Side-chain replacements in a nanobody against sirohydrochlorin cobaltochelatase

The target was sirohydrochlorin cobaltochelatase from Oceanospirillales, possibly a single domain of the enzyme. The site comprised a helical surface, a neighbouring β-strand and the loops beside them.

Target sequence: MSYALILLAHGSSDPNWRAPFEHFAQALTERLSTPLRLAYMELSEPSLESTVAELAAAGIERAEVLPLFFAAGRHLRRDVPGQIDALTAAHPGLELTLLSPVGEHPAFVEALAAVVAEQAGESARS

Starting nanobody: EVQLVESGGGVVQPGGSLRLSCAASGFSFSDFVMHWVRQAPGKGPEWVSSITPDGSFKLYADSVKGRFTISRDNSKNTLYLQMNSLRPEDTALYYCARTEPRGGFGRYYGNELDYSSQGTLVTVSS

The two are predicted to dock like this:
Amino acid sequence: MSYALILLAHGSSDPNWRAPFEHFAQALTERLSTPLRLAYMELSEPSLESTVAELAAAGIERAEVLPLFFAAGRHLRRDVPGQIDALTAAHPGLELTLLSPVGEHPAFVEALAAVVAEQAGESARS
Amino acid sequence: EVQLVESGGGVVQPGGSLRLSCAASGFSFSDFVMHWVRQAPGKGPEWVSSITPDGSFKLYADSVKGRFTISRDNSKNTLYLQMNSLRPEDTALYYCARTEPRGGFGRYYGNELDYSSQGTLVTVSS
Repeated sequence: MSYALILLAHGSSDPNWRAPFEHFAQALTERLSTPLRLAYMELSEPSLESTVAELAAAGIERAEVLPLFFAAGRHLRRDVPGQIDALTAAHPGLELTLLSPVGEHPAFVEALAAVVAEQAGESARS
Repeated sequence: EVQLVESGGGVVQPGGSLRLSCAASGFSFSDFVMHWVRQAPGKGPEWVSSITPDGSFKLYADSVKGRFTISRDNSKNTLYLQMNSLRPEDTALYYCARTEPRGGFGRYYGNELDYSSQGTLVTVSS
């Protein structure tokens, strides 16, 4: 079953906005065998729409969208699901899954705890 | 009762224009992704266009892109399709449809159109 992961970031008209996300996507690509794409909700290329169209044209059968957000705001809970509903209608051979924002994942909390502990001078507990 | 009533179809010459309307009742129209689907004689249904609840995101089939415009007026519970530069291959029965509201996170798989109705016939002939 062909598969890809779409990292979804918030876009910006600031050209410097994309560099951290591009660096992050590159680092993940180097560490993982999973096919990865980076897309933006708005204002930046590539868009979610164009990314999904490319995957569908390539015959990908499943894709998961992972929002690179700290939390699900009201727009992420409404706007992105609506876009995915429309994209599913446009590409019936491609199964889409919208994952919870990365910031809500337990592994993210562990990573944040490590950063905080380092800044506060804390040793590992236990 | 959910009702979707299409109108605005007719006979038009190639290069002409028509505007289709879809009057919705019996549900909270402003909460749904809406779609236009067409079925040409002797063919299966073909997705044409989709629009998100607030109208901010629109998709079109490649065959109609640049010629058709989807829109909605949530204050009137009405969906529209402006069809310009019509071609004989646009001849079809046109339906509006809604997607069952899923919202939020999870699997989006195969577009399951929750409801559609009898349609309005568009004939493009010289």

All structures and effects on binding described here came from computational prediction, and none was measured in an experiment. Residues are numbered sequentially along each chain, without an antibody numbering scheme.

At the start, binder residues V33, W47, S50, T52, F57 and L59 lay against the target helix from G82 to A90, while the long third complementarity-determining loop (CDR3) reached the target strand from E95 to L98. Each replacement was made in the working design, the best sequence up to that point, and judged against it.

1. F105H, in CDR3, ranked lower than the starting design. The phenylalanine had nestled among target residues A72, L98, L99, S100 and P101, whereas histidine made no stable contact. The backbone hydrogen bonds from binder G106 and Y108 to the target strand also disappeared. The smaller, more polar ring probably suited this largely nonpolar patch poorly.

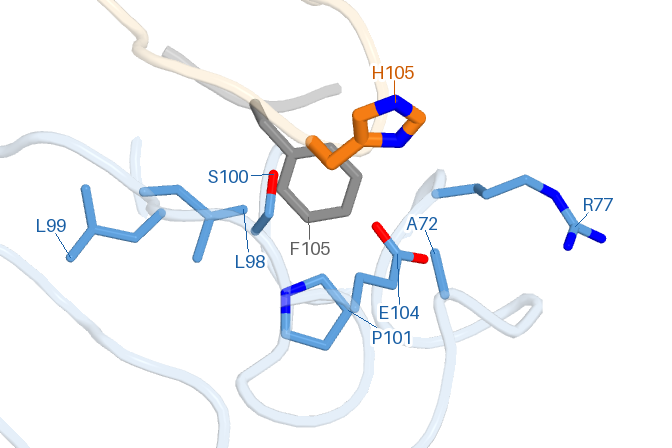
F105H is shown near target A72 and L98 to P101, with the old side chain in gray, the new one in orange and target residues in blue. In every panel, a dashed line is a polar contact in that particular model; only those that persist from model to model count as bonds in the text.

2. T52N, in CDR2, was predicted to impair binding severely. Threonine had rested against target G82, and with asparagine the nanobody could not be placed reliably on the target. A glycine lets a partner approach a helix closely, so the longer, more polar side chain may have lacked room.

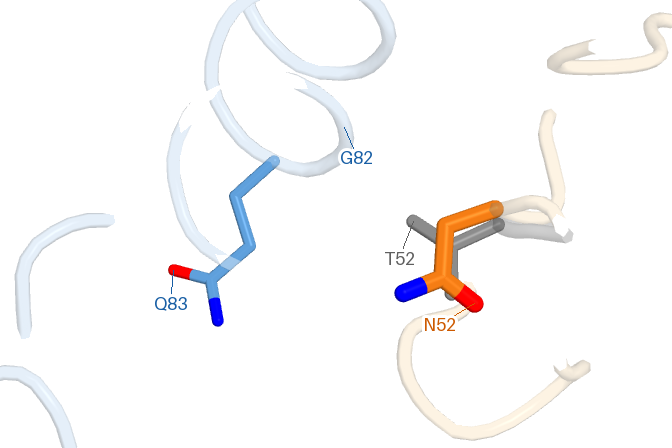
T52N is shown beside target G82 and Q83.

3. The CDR3 replacement R107Y lowered the ranking. Arginine had formed a salt bridge with target E95, despite lying near the positive charge of target R62. Tyrosine only grazed target T97 and L98, and binder Y108 shifted from the helix toward E95 as Y109 moved onto the helix. Losing the charge pair may have contributed, although the neighbours' movement complicated that reading.

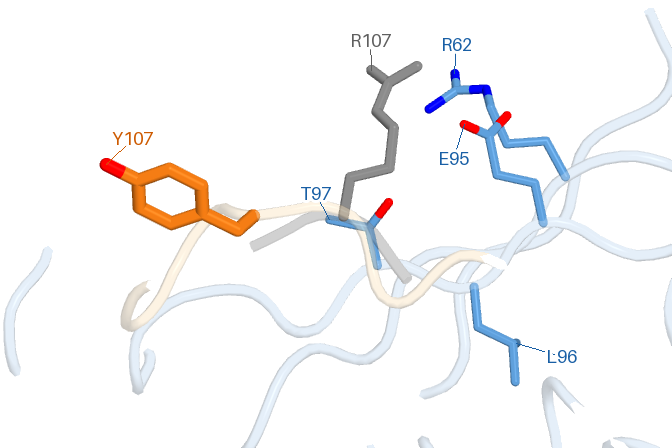
R107Y is shown with target R62, E95, L96 and T97.

4. With Y108L, also in CDR3, the design ranked far lower. Tyrosine had bridged helix and strand, touching target P81, I84, D85 and L96 while its backbone hydrogen-bonded to L96. The leucine variant had no dependable binding arrangement, so its contacts could not explain the drop.

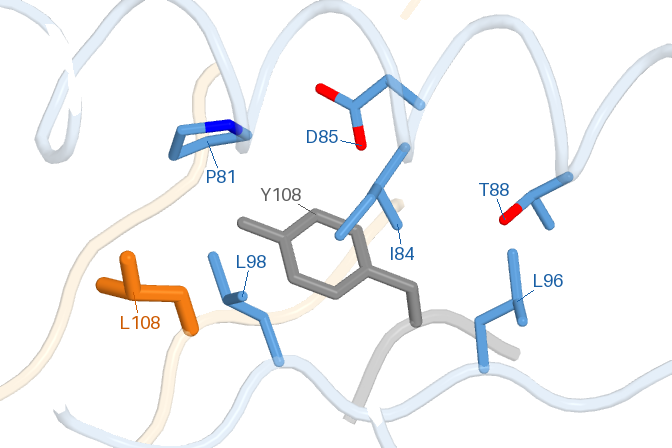
Y108L is shown with the variant overlaid on the earlier design's pose, near target P81, I84, D85 and L96.

5. V33A, in CDR1, ranked far below the working design. Valine had fitted against G82, D85 and A86 on one face of the target helix, and with alanine the predicted complex became uncertain. Valine's branched side chain probably filled the shallow hollow left by the small glycine and alanine of the target.

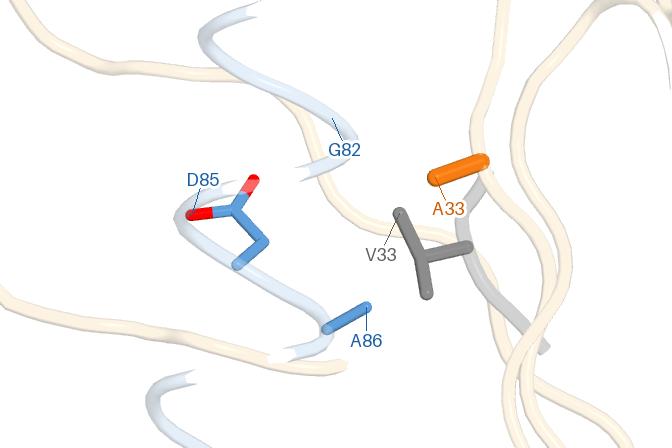
V33A is shown facing target G82, D85 and A86.

6. G106K, in CDR3, was predicted to impair binding. Lysine preserved the backbone hydrogen bond to target L98 but added no contact. Further along the loop, binder R107 lost its salt bridge to target E95, and Y108 lost its backbone bond to target L96. Glycine's flexibility may have helped the loop follow the strand.

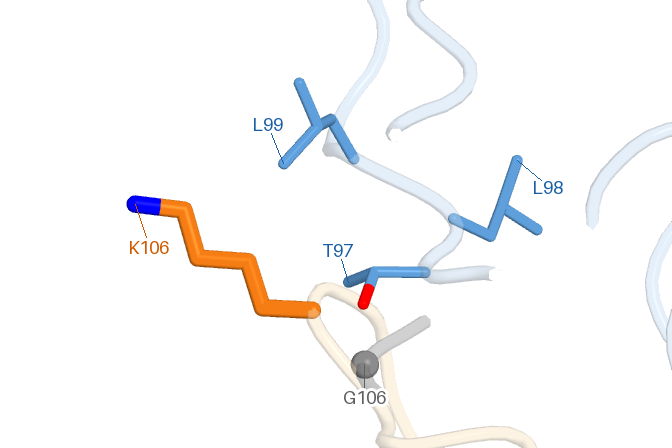
G106K is shown alongside target T97, L98 and L99.

7. Y108T ranked higher and became the working design. Threonine gave up the tyrosine's contacts with the helix and L96, instead lying against target E95 and hydrogen-bonding to T97. Binder Y109 left E95 for target I84, D85 and T88, and the salt bridge from binder R107 was lost. Threonine favors extended backbones and carries a short hydroxyl-bearing side chain, which may explain why it suited the strand where leucine had not. The neighbouring tyrosine apparently took over the job of covering the helix.

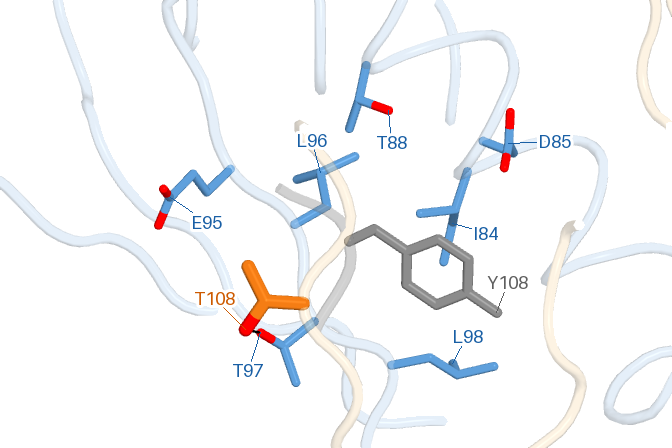
Y108T is shown among target I84, D85, T88 and E95 to L98.

8. F57Y, in CDR2, left the ranking essentially unchanged and was not kept. Phenylalanine had touched target E49, Q83, A86 and L87. Tyrosine hydrogen-bonded to E49 and retained Q83 and A86, but not L87. Elsewhere, binder D54 gained a salt bridge to target R74, while V33 lost touch with target A86. The polar gains may have been offset by poorer nonpolar packing.

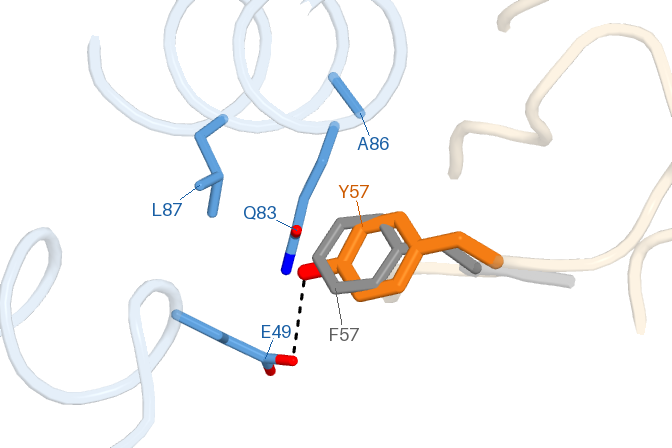
F57Y is shown with target E49, Q83, A86 and L87.

9. A lower ranking followed F105L. In the working design, phenylalanine reached target L76 as well as A72 and L98 to P101, whereas leucine reached only L98 and S100. Binder R107 gained a backbone hydrogen bond to target L98, and F57 lost contact with target L87. Hydrophobicity alone seemed insufficient without the breadth of the ring.

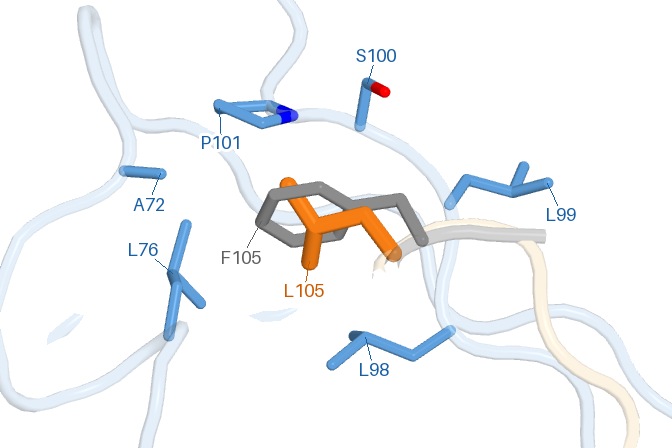
F105L is shown against target A72, L76 and L98 to P101.

10. V33A, now in the design carrying T108, was again predicted to impair binding greatly. Alanine still touched target D85 but lost G82 and A86, and binder F57 drew away from target L87. The same outcome in both backgrounds suggested that valine's bulk mattered however CDR3 was arranged.

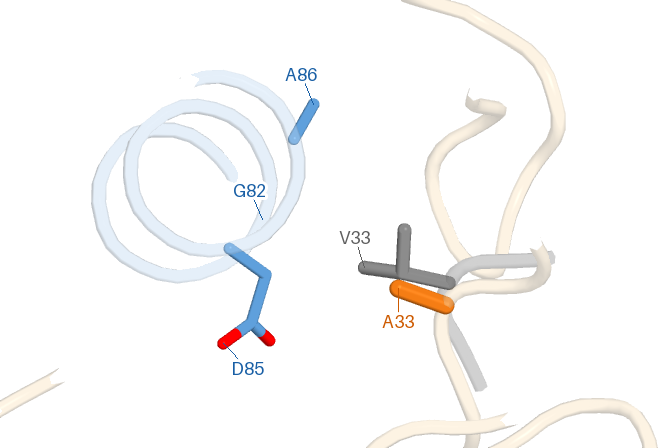
V33A is shown next to target G82, D85 and A86.

11. R107V ranked about level with the working design, which was retained. Arginine and valine alike only brushed target L96, T97 and L98. Unlike in design 3, the arginine had no salt bridge to lose, which probably explained why it could be exchanged at little cost.

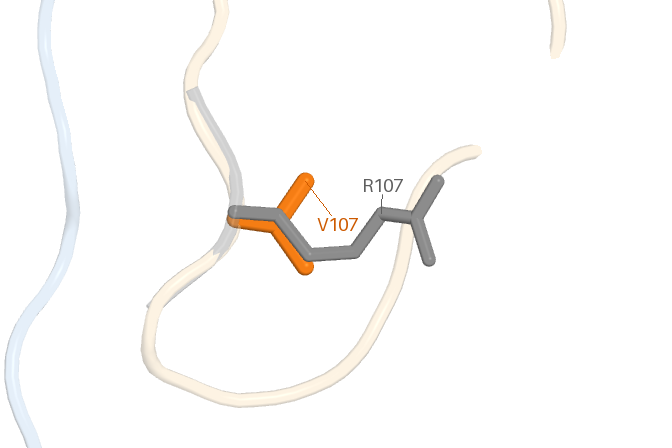
R107V is shown with no target residue close enough to be drawn.

12. Repeating F105H in the T108 background gave a far lower ranking. Histidine held none of the phenylalanine's contacts with target A72, L76 and L98 to P101, and binder Y109 lost contact with target T88. As in design 1, the disturbance spread along the loop, consistent with F105 serving as its anchor.

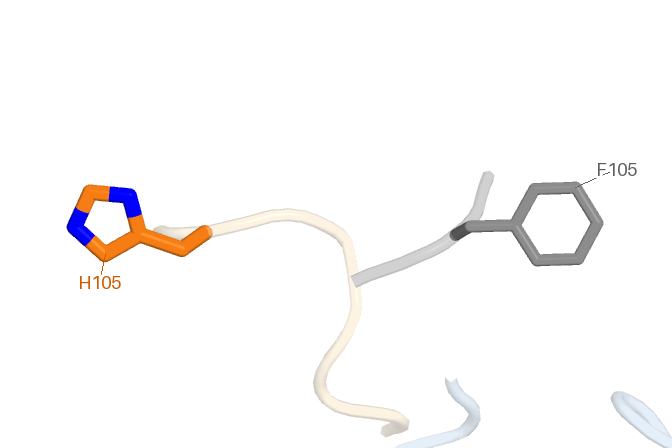
F105H is shown with the old binder overlaid on the new pose and no target residue near enough to draw.

13. P53Q, in CDR2, was predicted to improve binding and was carried forward with Y108T. Proline had made no lasting contact, whereas glutamine lay against target R78. That arginine also gained a hydrogen bond to the backbone of binder S30 and a salt bridge with D31, drawing more of CDR1 into the interface. The longer polar side chain may have positioned the arginine, or removing proline may have relaxed the loop.

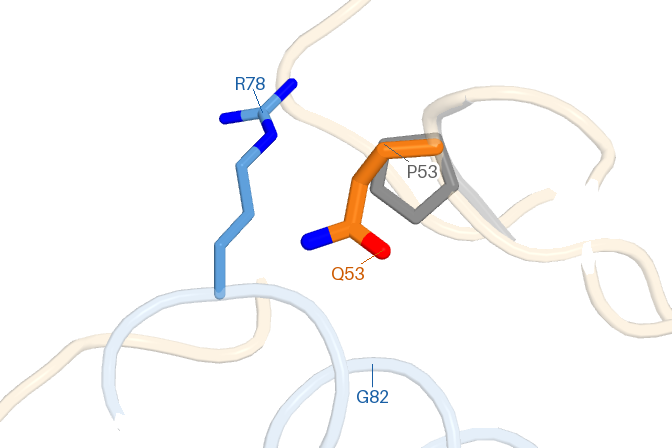
P53Q is shown near target R78 and G82.

14. F57Y, tried in the new working design, made no appreciable difference to the ranking and was set aside. Tyrosine again gained a hydrogen bond to target E49, kept Q83 and A86, and lost L87. A hydroxyl and a carboxylate must shed water to pair, so the added bond may have offered little net benefit.

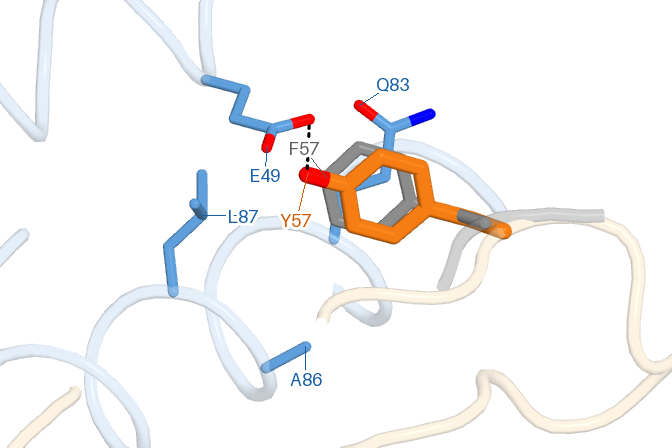
F57Y is shown beside target E49, Q83, A86 and L87.

15. With Q53 present, R107V again left predicted binding about the same and was not adopted. Either residue made only glancing contact with target L96 to L98. Neither the length nor the charge of arginine appeared to matter in this arrangement of the loop.

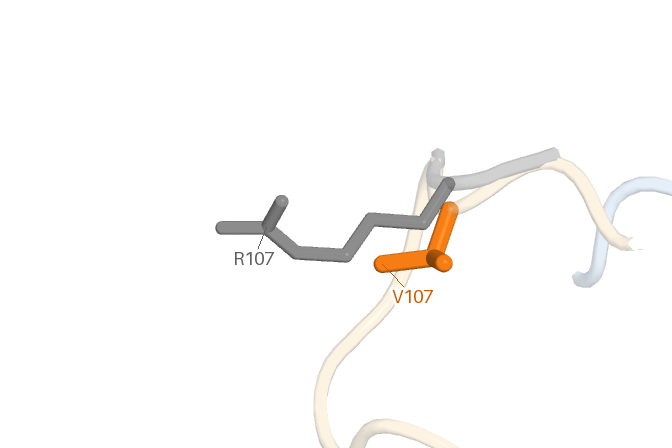
R107V is shown without target residues, none being within drawing distance.

16. F105W ranked below the working design. Tryptophan touched the same target residues as phenylalanine, namely A72, L76 and L98 to P101, so the contacts did not account for the difference. The larger ring may have fitted the patch less comfortably.

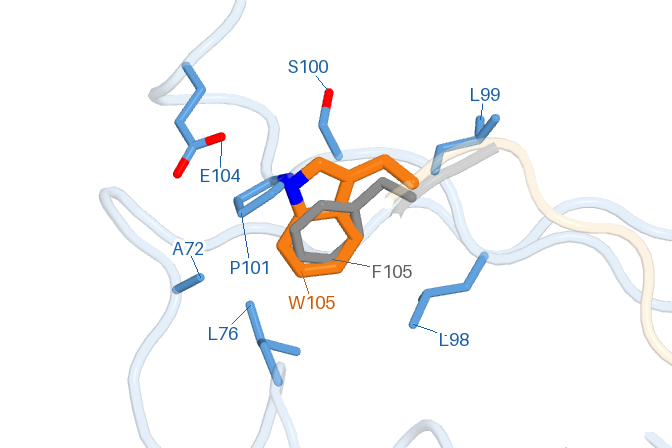
F105W is shown among target A72, L76, L98 to P101 and E104.

The best overall was design 13, which combined Y108T with P53Q. It ranked far higher than the starting nanobody, and its interface was predicted with confidence.

Final nanobody: EVQLVESGGGVVQPGGSLRLSCAASGFSFSDFVMHWVRQAPGKGPEWVSSITQDGSFKLYADSVKGRFTISRDNSKNTLYLQMNSLRPEDTALYYCARTEPRGGFGRTYGNELDYSSQGTLVTVSS

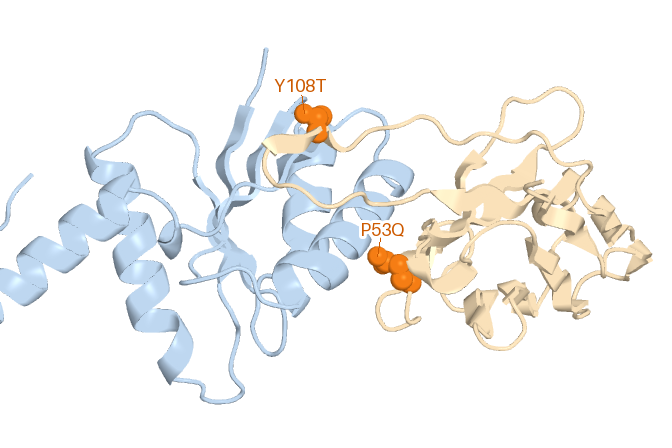
The final complex is shown with the target in pale blue, the binder in pale orange and the side chains introduced by P53Q and Y108T as orange spheres.

Taken together, the predictions favored a binder that held both the helix and the adjacent strand of this target. On the helix, they favored compact, branched side chains, V33 and T52, near target G82. Binder W47, S50, F57 and L59 covered the surface around target A86 to A90, although only position 57 was varied, and there tyrosine served about as well as phenylalanine. Glutamine was preferred to proline at position 53, where it joined S30 and D31 around target R78.

Along the strand, the predictions favored phenylalanine at binder position 105 for the nonpolar patch, glycine at 106 beside target L98, and threonine at 108 to hydrogen-bond with target T97. In that arrangement, binder Y109 covered the helix while its backbone paired with target L96, and position 107 accepted arginine or valine. The replacements to avoid were a more polar, smaller or larger side chain at 105, alanine at 33 and, as tested in the starting design, asparagine at 52, lysine at 106, tyrosine at 107 and leucine at 108.